# Minibinder substitutions against a Bacteroidota GNAT family N-acetyltransferase

The target was a GNAT family N-acetyltransferase from Bacteroidota, possibly a single domain of the full protein. Its binding site comprised an exposed strand near the N-terminus and a neighbouring helix.

Target sequence: MMNFEYDIYCKDFEDLGLCELYDIMALRSEVFVVEQNCPYLDPDGKDKYCDHLMIYDVNEEKLVAYARIVPPGKSYRGYASIGRVVNSMKYRNTGLGKLLMANAIRLTKEYYPDKKIKISAQTYLSDFYQSFGFKKTGKEYLEDNIPHIAMVLD

Starting binder, 66 residues: RNRHFRVFVNLDPDGIIRVSVSASDGDSDSPPDFEGRVIIDADDGDDADAYVDAVLELLDRAFANQ

Modelled complex:
């Protein structure tokens, strides 16, 4: 018998607690900088305008998945966006990524119902995003030396 | 704006999956605005996909009540 218990929060920047902000930056740094061996400045000034989707494992008291919802105009003119999509390594292949992204899309459509969603996806994850209905647009490009492709969900 | 959902999943050895979701629009100290439960028999499926689909269905109901 196995039990999972998750708390899912989505809060704008001003409603984040200090510990929540710390947990977000720690998880993003762990995956995007340390795991990917990619030194770059992850806090890019957009976080202050975003809604922050957090999934906590209640039993471990640990942030295990995260995404940010970016208002239209901050990443792409005329599009809402979802970025910094990340799962803790221990929670990969558990369905948590699907749960995270489906919720991010639902909330983005709730918050910006007349806007399409555009993302800059790491190319190796394009099949994952396509499973939600995102379609590739344009050619591959490098972002911080990692291949990316823009994708749009209607 | 703030959204909070509590998700609980129980996976029996016999393949029975029990999922509950509660939702509130504020402080976790308040009673939830929505509670839903579903039982799934995932005899031959991928348990991870089965519970995720159930959670997403319950969340769709929670959003419909908003």
């Amino acid at each position: 018998m196995m039990n999972f218990e998750y708390d899912i929060y989505c809060k704008d920047f001003e409603d984040l607690g200090l510990c929540e902000l710390y947990d977000i930056m720690a998880l993003r740094s762990e995956v995007f900088v340390v795991e990917q061996n990619c030194p770059y400045l992850d806090p890019d000034g957009k976080d202050k305008y975003c809604d922050h989707l957090m999934i906590y494992d209640v039993n471990e008291e640990k942030l295990v998945a995260y995404a940010r919802i970016v208002p239209p105009g901050k990443s792409y003119r005329g599009y809402a966006s979802i970025g910094r999509v990340v799962n803790s390594m221990k929670y990969r292949n558990t369905g948590l990524g699907k749960l995270l992204m489906a919720n991010a899309i639902r909330l983005t459509k709730e918050y910006y119902p007349d806007k399409k969603i555009k993302i800059s996806a790491q190319t190796y994850l394009s099949d994952f995003y396509q499973s939600f209905g995102f379609k590739k647009t344009g050619k591959e490009y490098l972002e911080d030396n990692i291949p990316h492709i823009a994708m749009v969900l209607d | 704006r703030n959204r909070h959902f509590r998700v609980f999943v129980n996976l029996d050895p016999d393949g029975i999956i029990r999922v509950s979701v509660s939702a509130s629009d504020g402080d976790s100290d308040s009673p939830p605005d929505f509670e839903g439960r579903v039982i799934i028999d995932a005899d031959d499926g991928d348990d991870a996909d089965a519970y995720v689909d159930a959670v997403l269905e319950l969340l769709d109901r929670a959003f419909a009540n908003q």

In the starting design, the binder's first strand paired with the target strand through backbone hydrogen bonds, while its helix lay against target residues T94 to E110. All structures and binding effects here were computed, and would need to be checked by experiment. Each candidate was made from the current lead, initially the starting design, and compared with it. Residues belong to the binder unless marked as the target's.

1. F5W/L11E improved predicted binding and became the current lead. On the first strand, W5 kept the backbone pairing and side-chain contact with target I8, and its larger ring also reached target L107. E11 gave up leucine's contact with target F4, but touched target M1 and added a hydrogen bond to the backbone of target M2. Either substitution could have contributed.

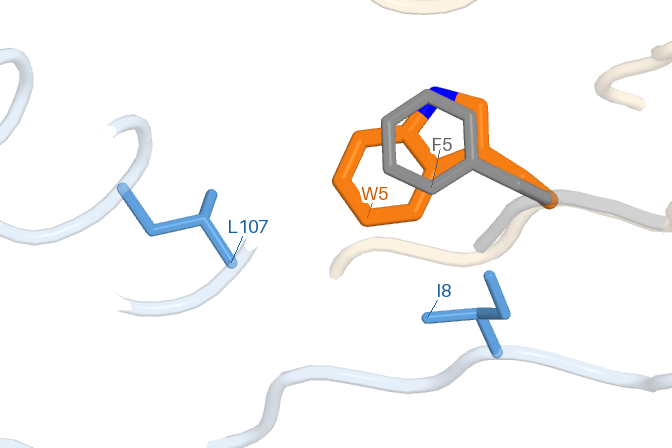
F5W beside target I8 and L107, with the old side chain in gray, the new one in orange and target residues in blue. Each close-up shows one of several predicted models, with close polar atoms joined by dashes; the text counts only contacts that most of the models share.

2. R6K/N10D left predicted binding essentially unchanged, and was not kept. K6 preserved the salt bridges to target E5 and D7 while losing arginine's packing against target D7 and V58. Further along the strand, D10 hydrogen-bonded to target N3, which N10 had only grazed. Either positive side chain seemed adequate for this acidic patch.

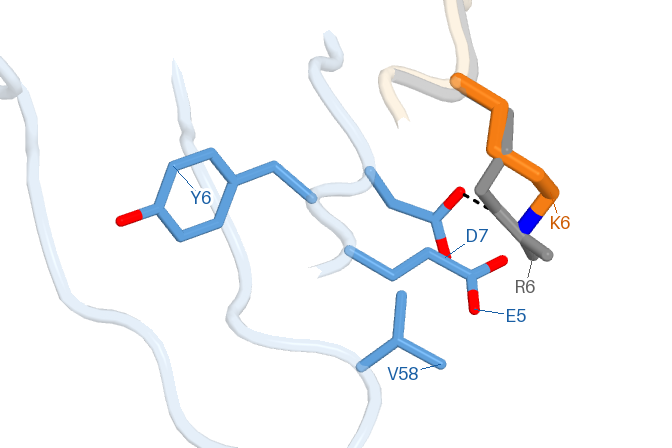
R6K with target E5, Y6, D7 and V58.

3. Predicted affinity was lower for R1F/I17Y. The terminal R1 had formed a salt bridge with target D51 and hydrogen bonds with target D12, D15 and Y112; F1 retained only the packing against target Y111. On the second strand, Y17 touched target M2 as isoleucine had. Removing the arginine's polar network was therefore the likelier cause.

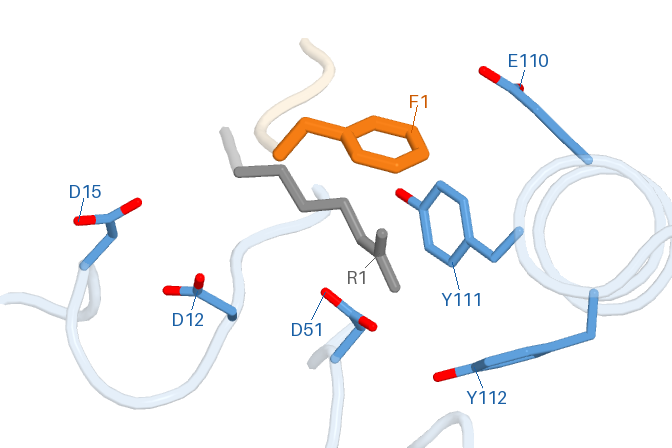
R1F among target D12, D15, D51, E110, Y111 and Y112.

4. R37Q/D43S/L59F gave higher predicted affinity and took over as the current lead. In the helix, L59 had only brushed target N103, whereas F59 packed against target I8, L99 and N103. The ring plausibly filled space between the target's strand and helix. Positions 37 and 43 made no lasting target contact before or after, though an indirect contribution was possible.

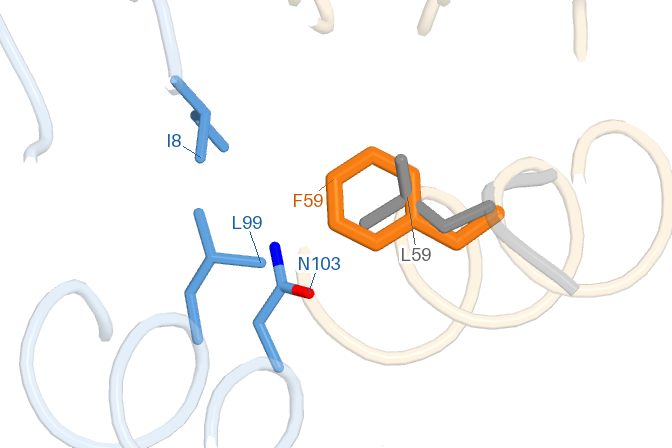
L59F with target I8, L99 and N103.

5. With L56D/F63A, predicted binding was reduced. D56 exchanged leucine's packing against target A102 and R106 for a salt bridge and a hydrogen bond to target R106. A63 was too short to reach target R106 and L107, where the ring had rested. The new charge pair apparently could not offset the nonpolar contact lost along the helix.

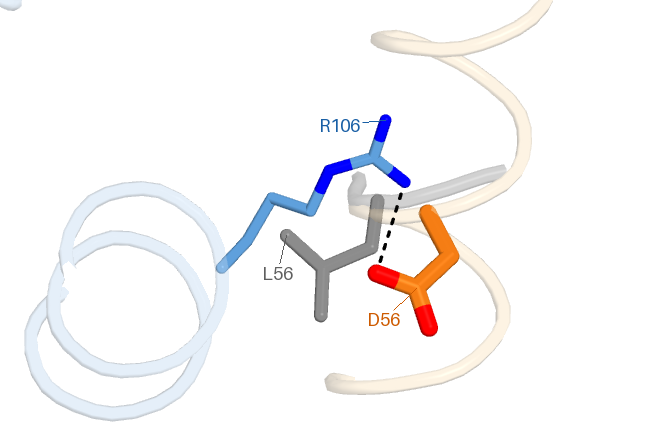
L56D near target R106, with the old binder overlaid on the new pose.

6. E11R/V52S had much lower predicted affinity. R11 kept the backbone pairing with target M2, but lost the additional hydrogen bond and the packing against target M1 and M2. In the helix, S52 still touched target K98 and hydrogen-bonded to the backbone of target G95 instead of packing there. V9 and I17 also let go of target M2, suggesting a looser hold on the target's N-terminus.

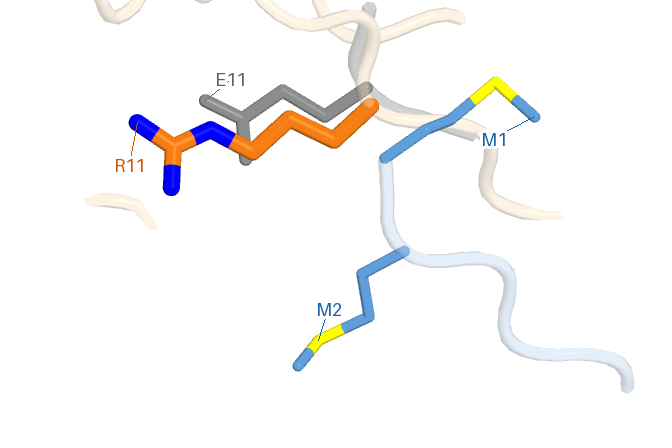
E11R beside target M1 and M2.

7. Predicted binding improved with F8A/I40N, which became the current lead. A8 touched target E5 just as phenylalanine had, so this strand position did not appear to need a ring. Loop residue 40 went from no stable contact to a glancing one with target M2. Nearby, V7 gained packing against target I8 and N10 a hydrogen bond to target N3. The strand may have settled more closely, but the contacts gave no clear explanation.

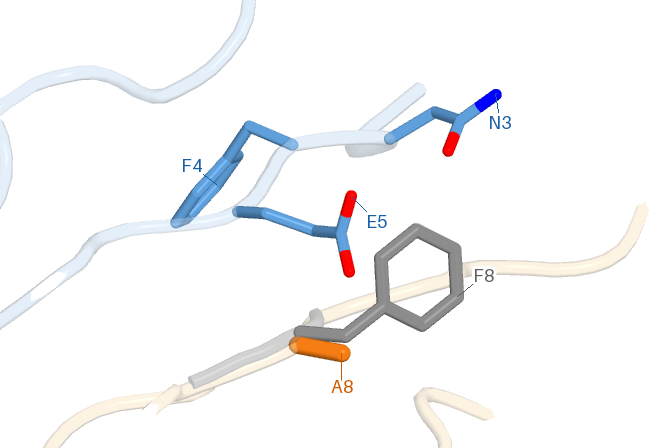
F8A with target N3, F4 and E5.

8. A48P/Y51A/V55A sharply reduced predicted binding. Y51 in the helix had packed against target M2 and F4 and hydrogen-bonded to the backbone of target T94; alanine left only a faint contact with target M2. In the preceding loop, P48 kept contact with target T94 and added target M2, while A55 lost a marginal contact with target L99. Removing the tyrosine, which linked separate parts of the site, probably cost the most.

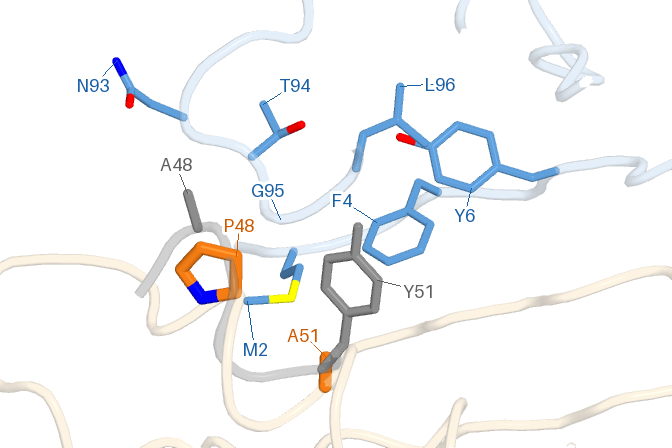
Y51A and A48P with target M2, F4, Y6 and N93 to L96.

9. S24I/D47A/L56D lowered predicted affinity. L56 had lain against target K98, L99 and A102, but D56 reached only target K98. The loop substitutions changed little directly: position 24 stayed clear of the target, and position 47 lost a weak contact with target M2. As in candidate 5, aspartate seemed a poor match for the largely nonpolar patch facing position 56.

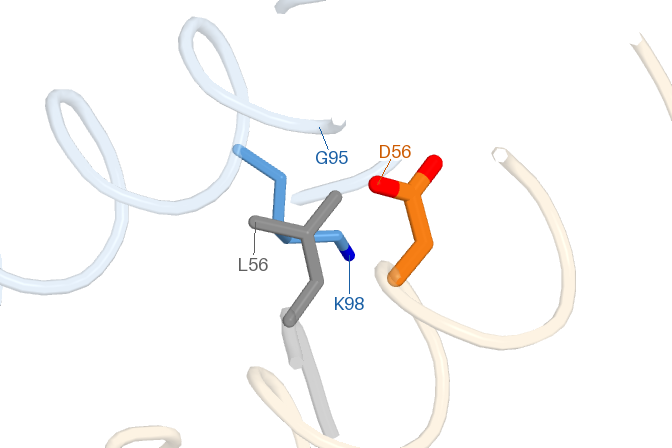
L56D near target G95 and K98, with the old binder overlaid on the new pose.

10. Predicted affinity was far lower for I16T/A54L. Neither position 16, on the second strand, nor position 54, in the helix, held a target contact before or after. Elsewhere, V7, A8 and F59 lost packing against target I8, E5 and N103, respectively. Altered packing within the binder might have shifted its binding face, but the contacts alone did not account for so large a drop.

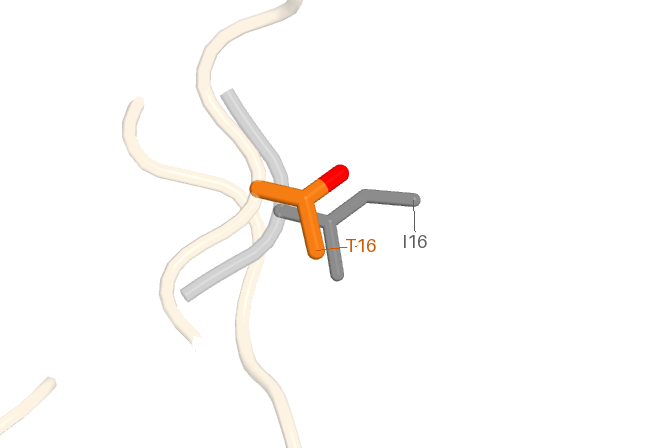
I16T, with no target residue close enough to be drawn.

11. G26P/D47A made no appreciable difference to predicted binding, and the current lead stayed. Both positions lay in loops: 26 remained away from the target, and 47 skimmed target M2 with either side chain. This tolerance suggested that D47A had not driven the decline in candidate 9.

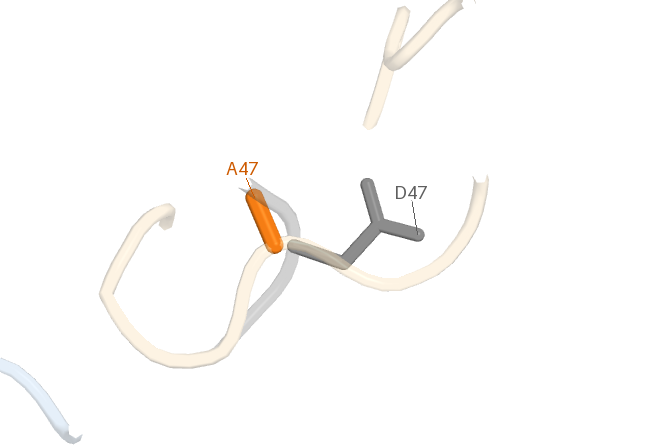
D47A, with no target residue near enough to appear.

12. For R3K/A8S, predicted binding was about the same, so neither substitution was adopted. K3 maintained the backbone pairing with target C10 and the salt bridge to target E110, and added packing against target L107 and Y111. S8 touched target E5 as alanine had. Conserving positive charge at 3 and small size at 8 appeared sufficient.

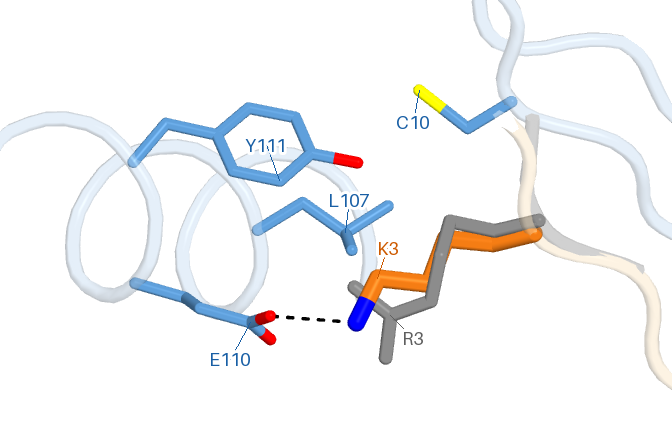
R3K with target C10, L107, E110 and Y111.

13. V9I/F63P reduced predicted binding. I9 stayed paired with the backbone of target F4 and in contact with target M2, while its side chain moved from target F4 to Y6. P63 lost the packing against target R106 and L107, and proline also tends to disrupt helices. Together with candidate 5, this pointed to a role for the ring at 63, although neither candidate changed it alone.

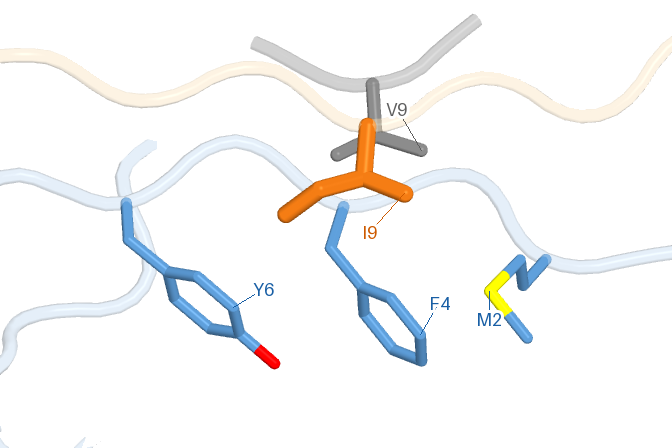
V9I with target M2, F4 and Y6.

14. Lower predicted affinity followed D53M/L56T. M53 could not reproduce the salt bridge to target K98 and made no lasting contact. T56 touched target K98 but fell short of target L99 and A102. The helix thus lost both a charge pair and nonpolar packing, either of which could explain the decline.

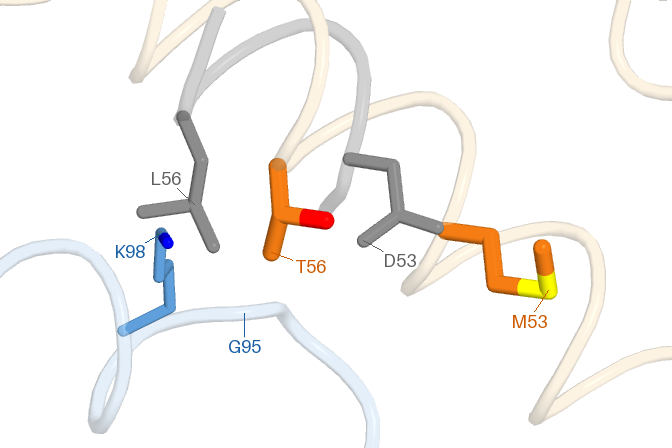
L56T and D53M near target G95 and K98, with the old binder overlaid on the new pose.

15. D53N/F59Y also lowered predicted affinity. Uncharged N53 kept only a slight contact with target K98, although D49 formed a salt bridge to it instead. Y59 hydrogen-bonded to target N103 and packed against target N103 and R106, leaving target I8 and L99. The added hydroxyl may have drawn the ring out of its nonpolar site.

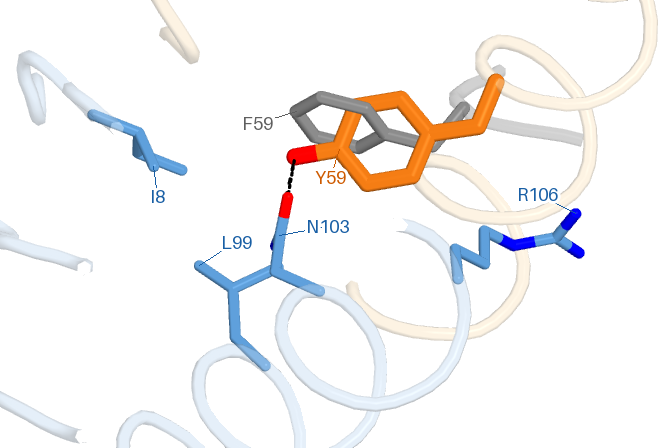
F59Y with target I8, L99, N103 and R106.

16. Predicted binding was greatly reduced by W5R/F59V. R5 preserved the backbone pairing with target I8 but lost tryptophan's packing against target I8 and L107. The smaller V59 no longer reached target I8 and only grazed target L99 and N103. Both rings had covered the same hydrophobic region, and exposing it probably explained the large decline.

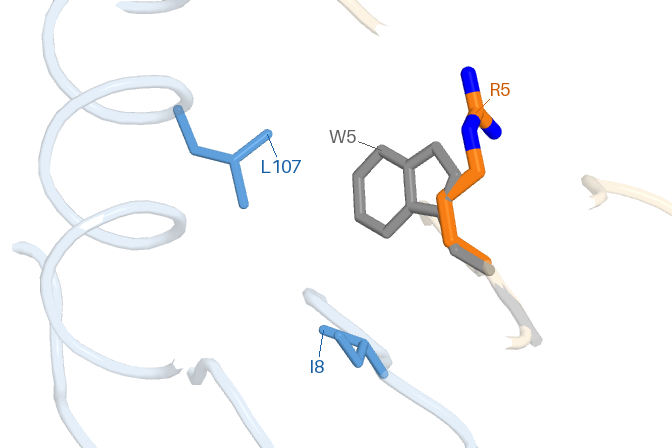
W5R beside target I8 and L107.

The best design overall was candidate 7, carrying F5W/F8A/L11E/R37Q/I40N/D43S/L59F. Its predicted affinity was much higher than that of the starting design, and its interface was modelled with confidence.

Final sequence: RNRHWRVAVNEDPDGIIRVSVSASDGDSDSPPDFEGQVINDASDGDDADAYVDAVLELFDRAFANQ

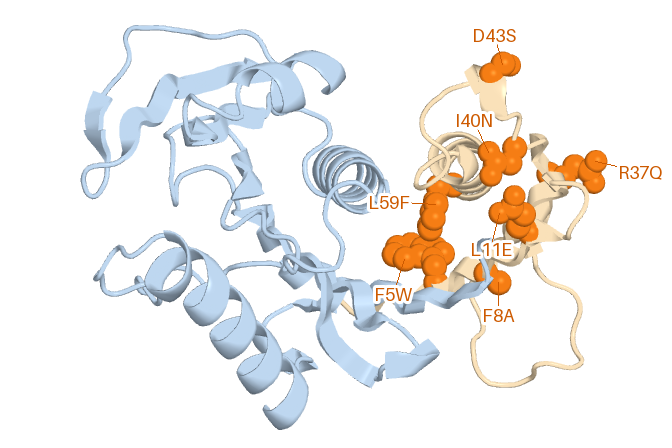
The final complex, with the target in pale blue, the binder in pale orange and side chains differing from the start as orange spheres.

For this target, the predictions favored a paired strand backed by a helix with large hydrophobic side chains. The preferred residues were W5 and F59 around target I8, Y51 linking target M2 and F4 with T94, L56 against target L99 and A102, and F63 against target R106 and L107. Around these, they favored R1 by target D51, arginine or lysine at 3 and 6 facing the target's acidic residues, E11 at the target's N-terminus and D53 opposite target K98. A small residue sufficed at 8, and loop positions 26 and 47 tolerated change.

The predictions argued against shrinking the hydrophobic contacts or making them polar, even in exchange for a hydrogen bond or salt bridge. They also disfavored candidates that removed the charge at 1 or 53, reversed it at 11, or altered the non-contacting positions 16 and 54 together. Because every candidate combined substitutions, these individual preferences remained inferences.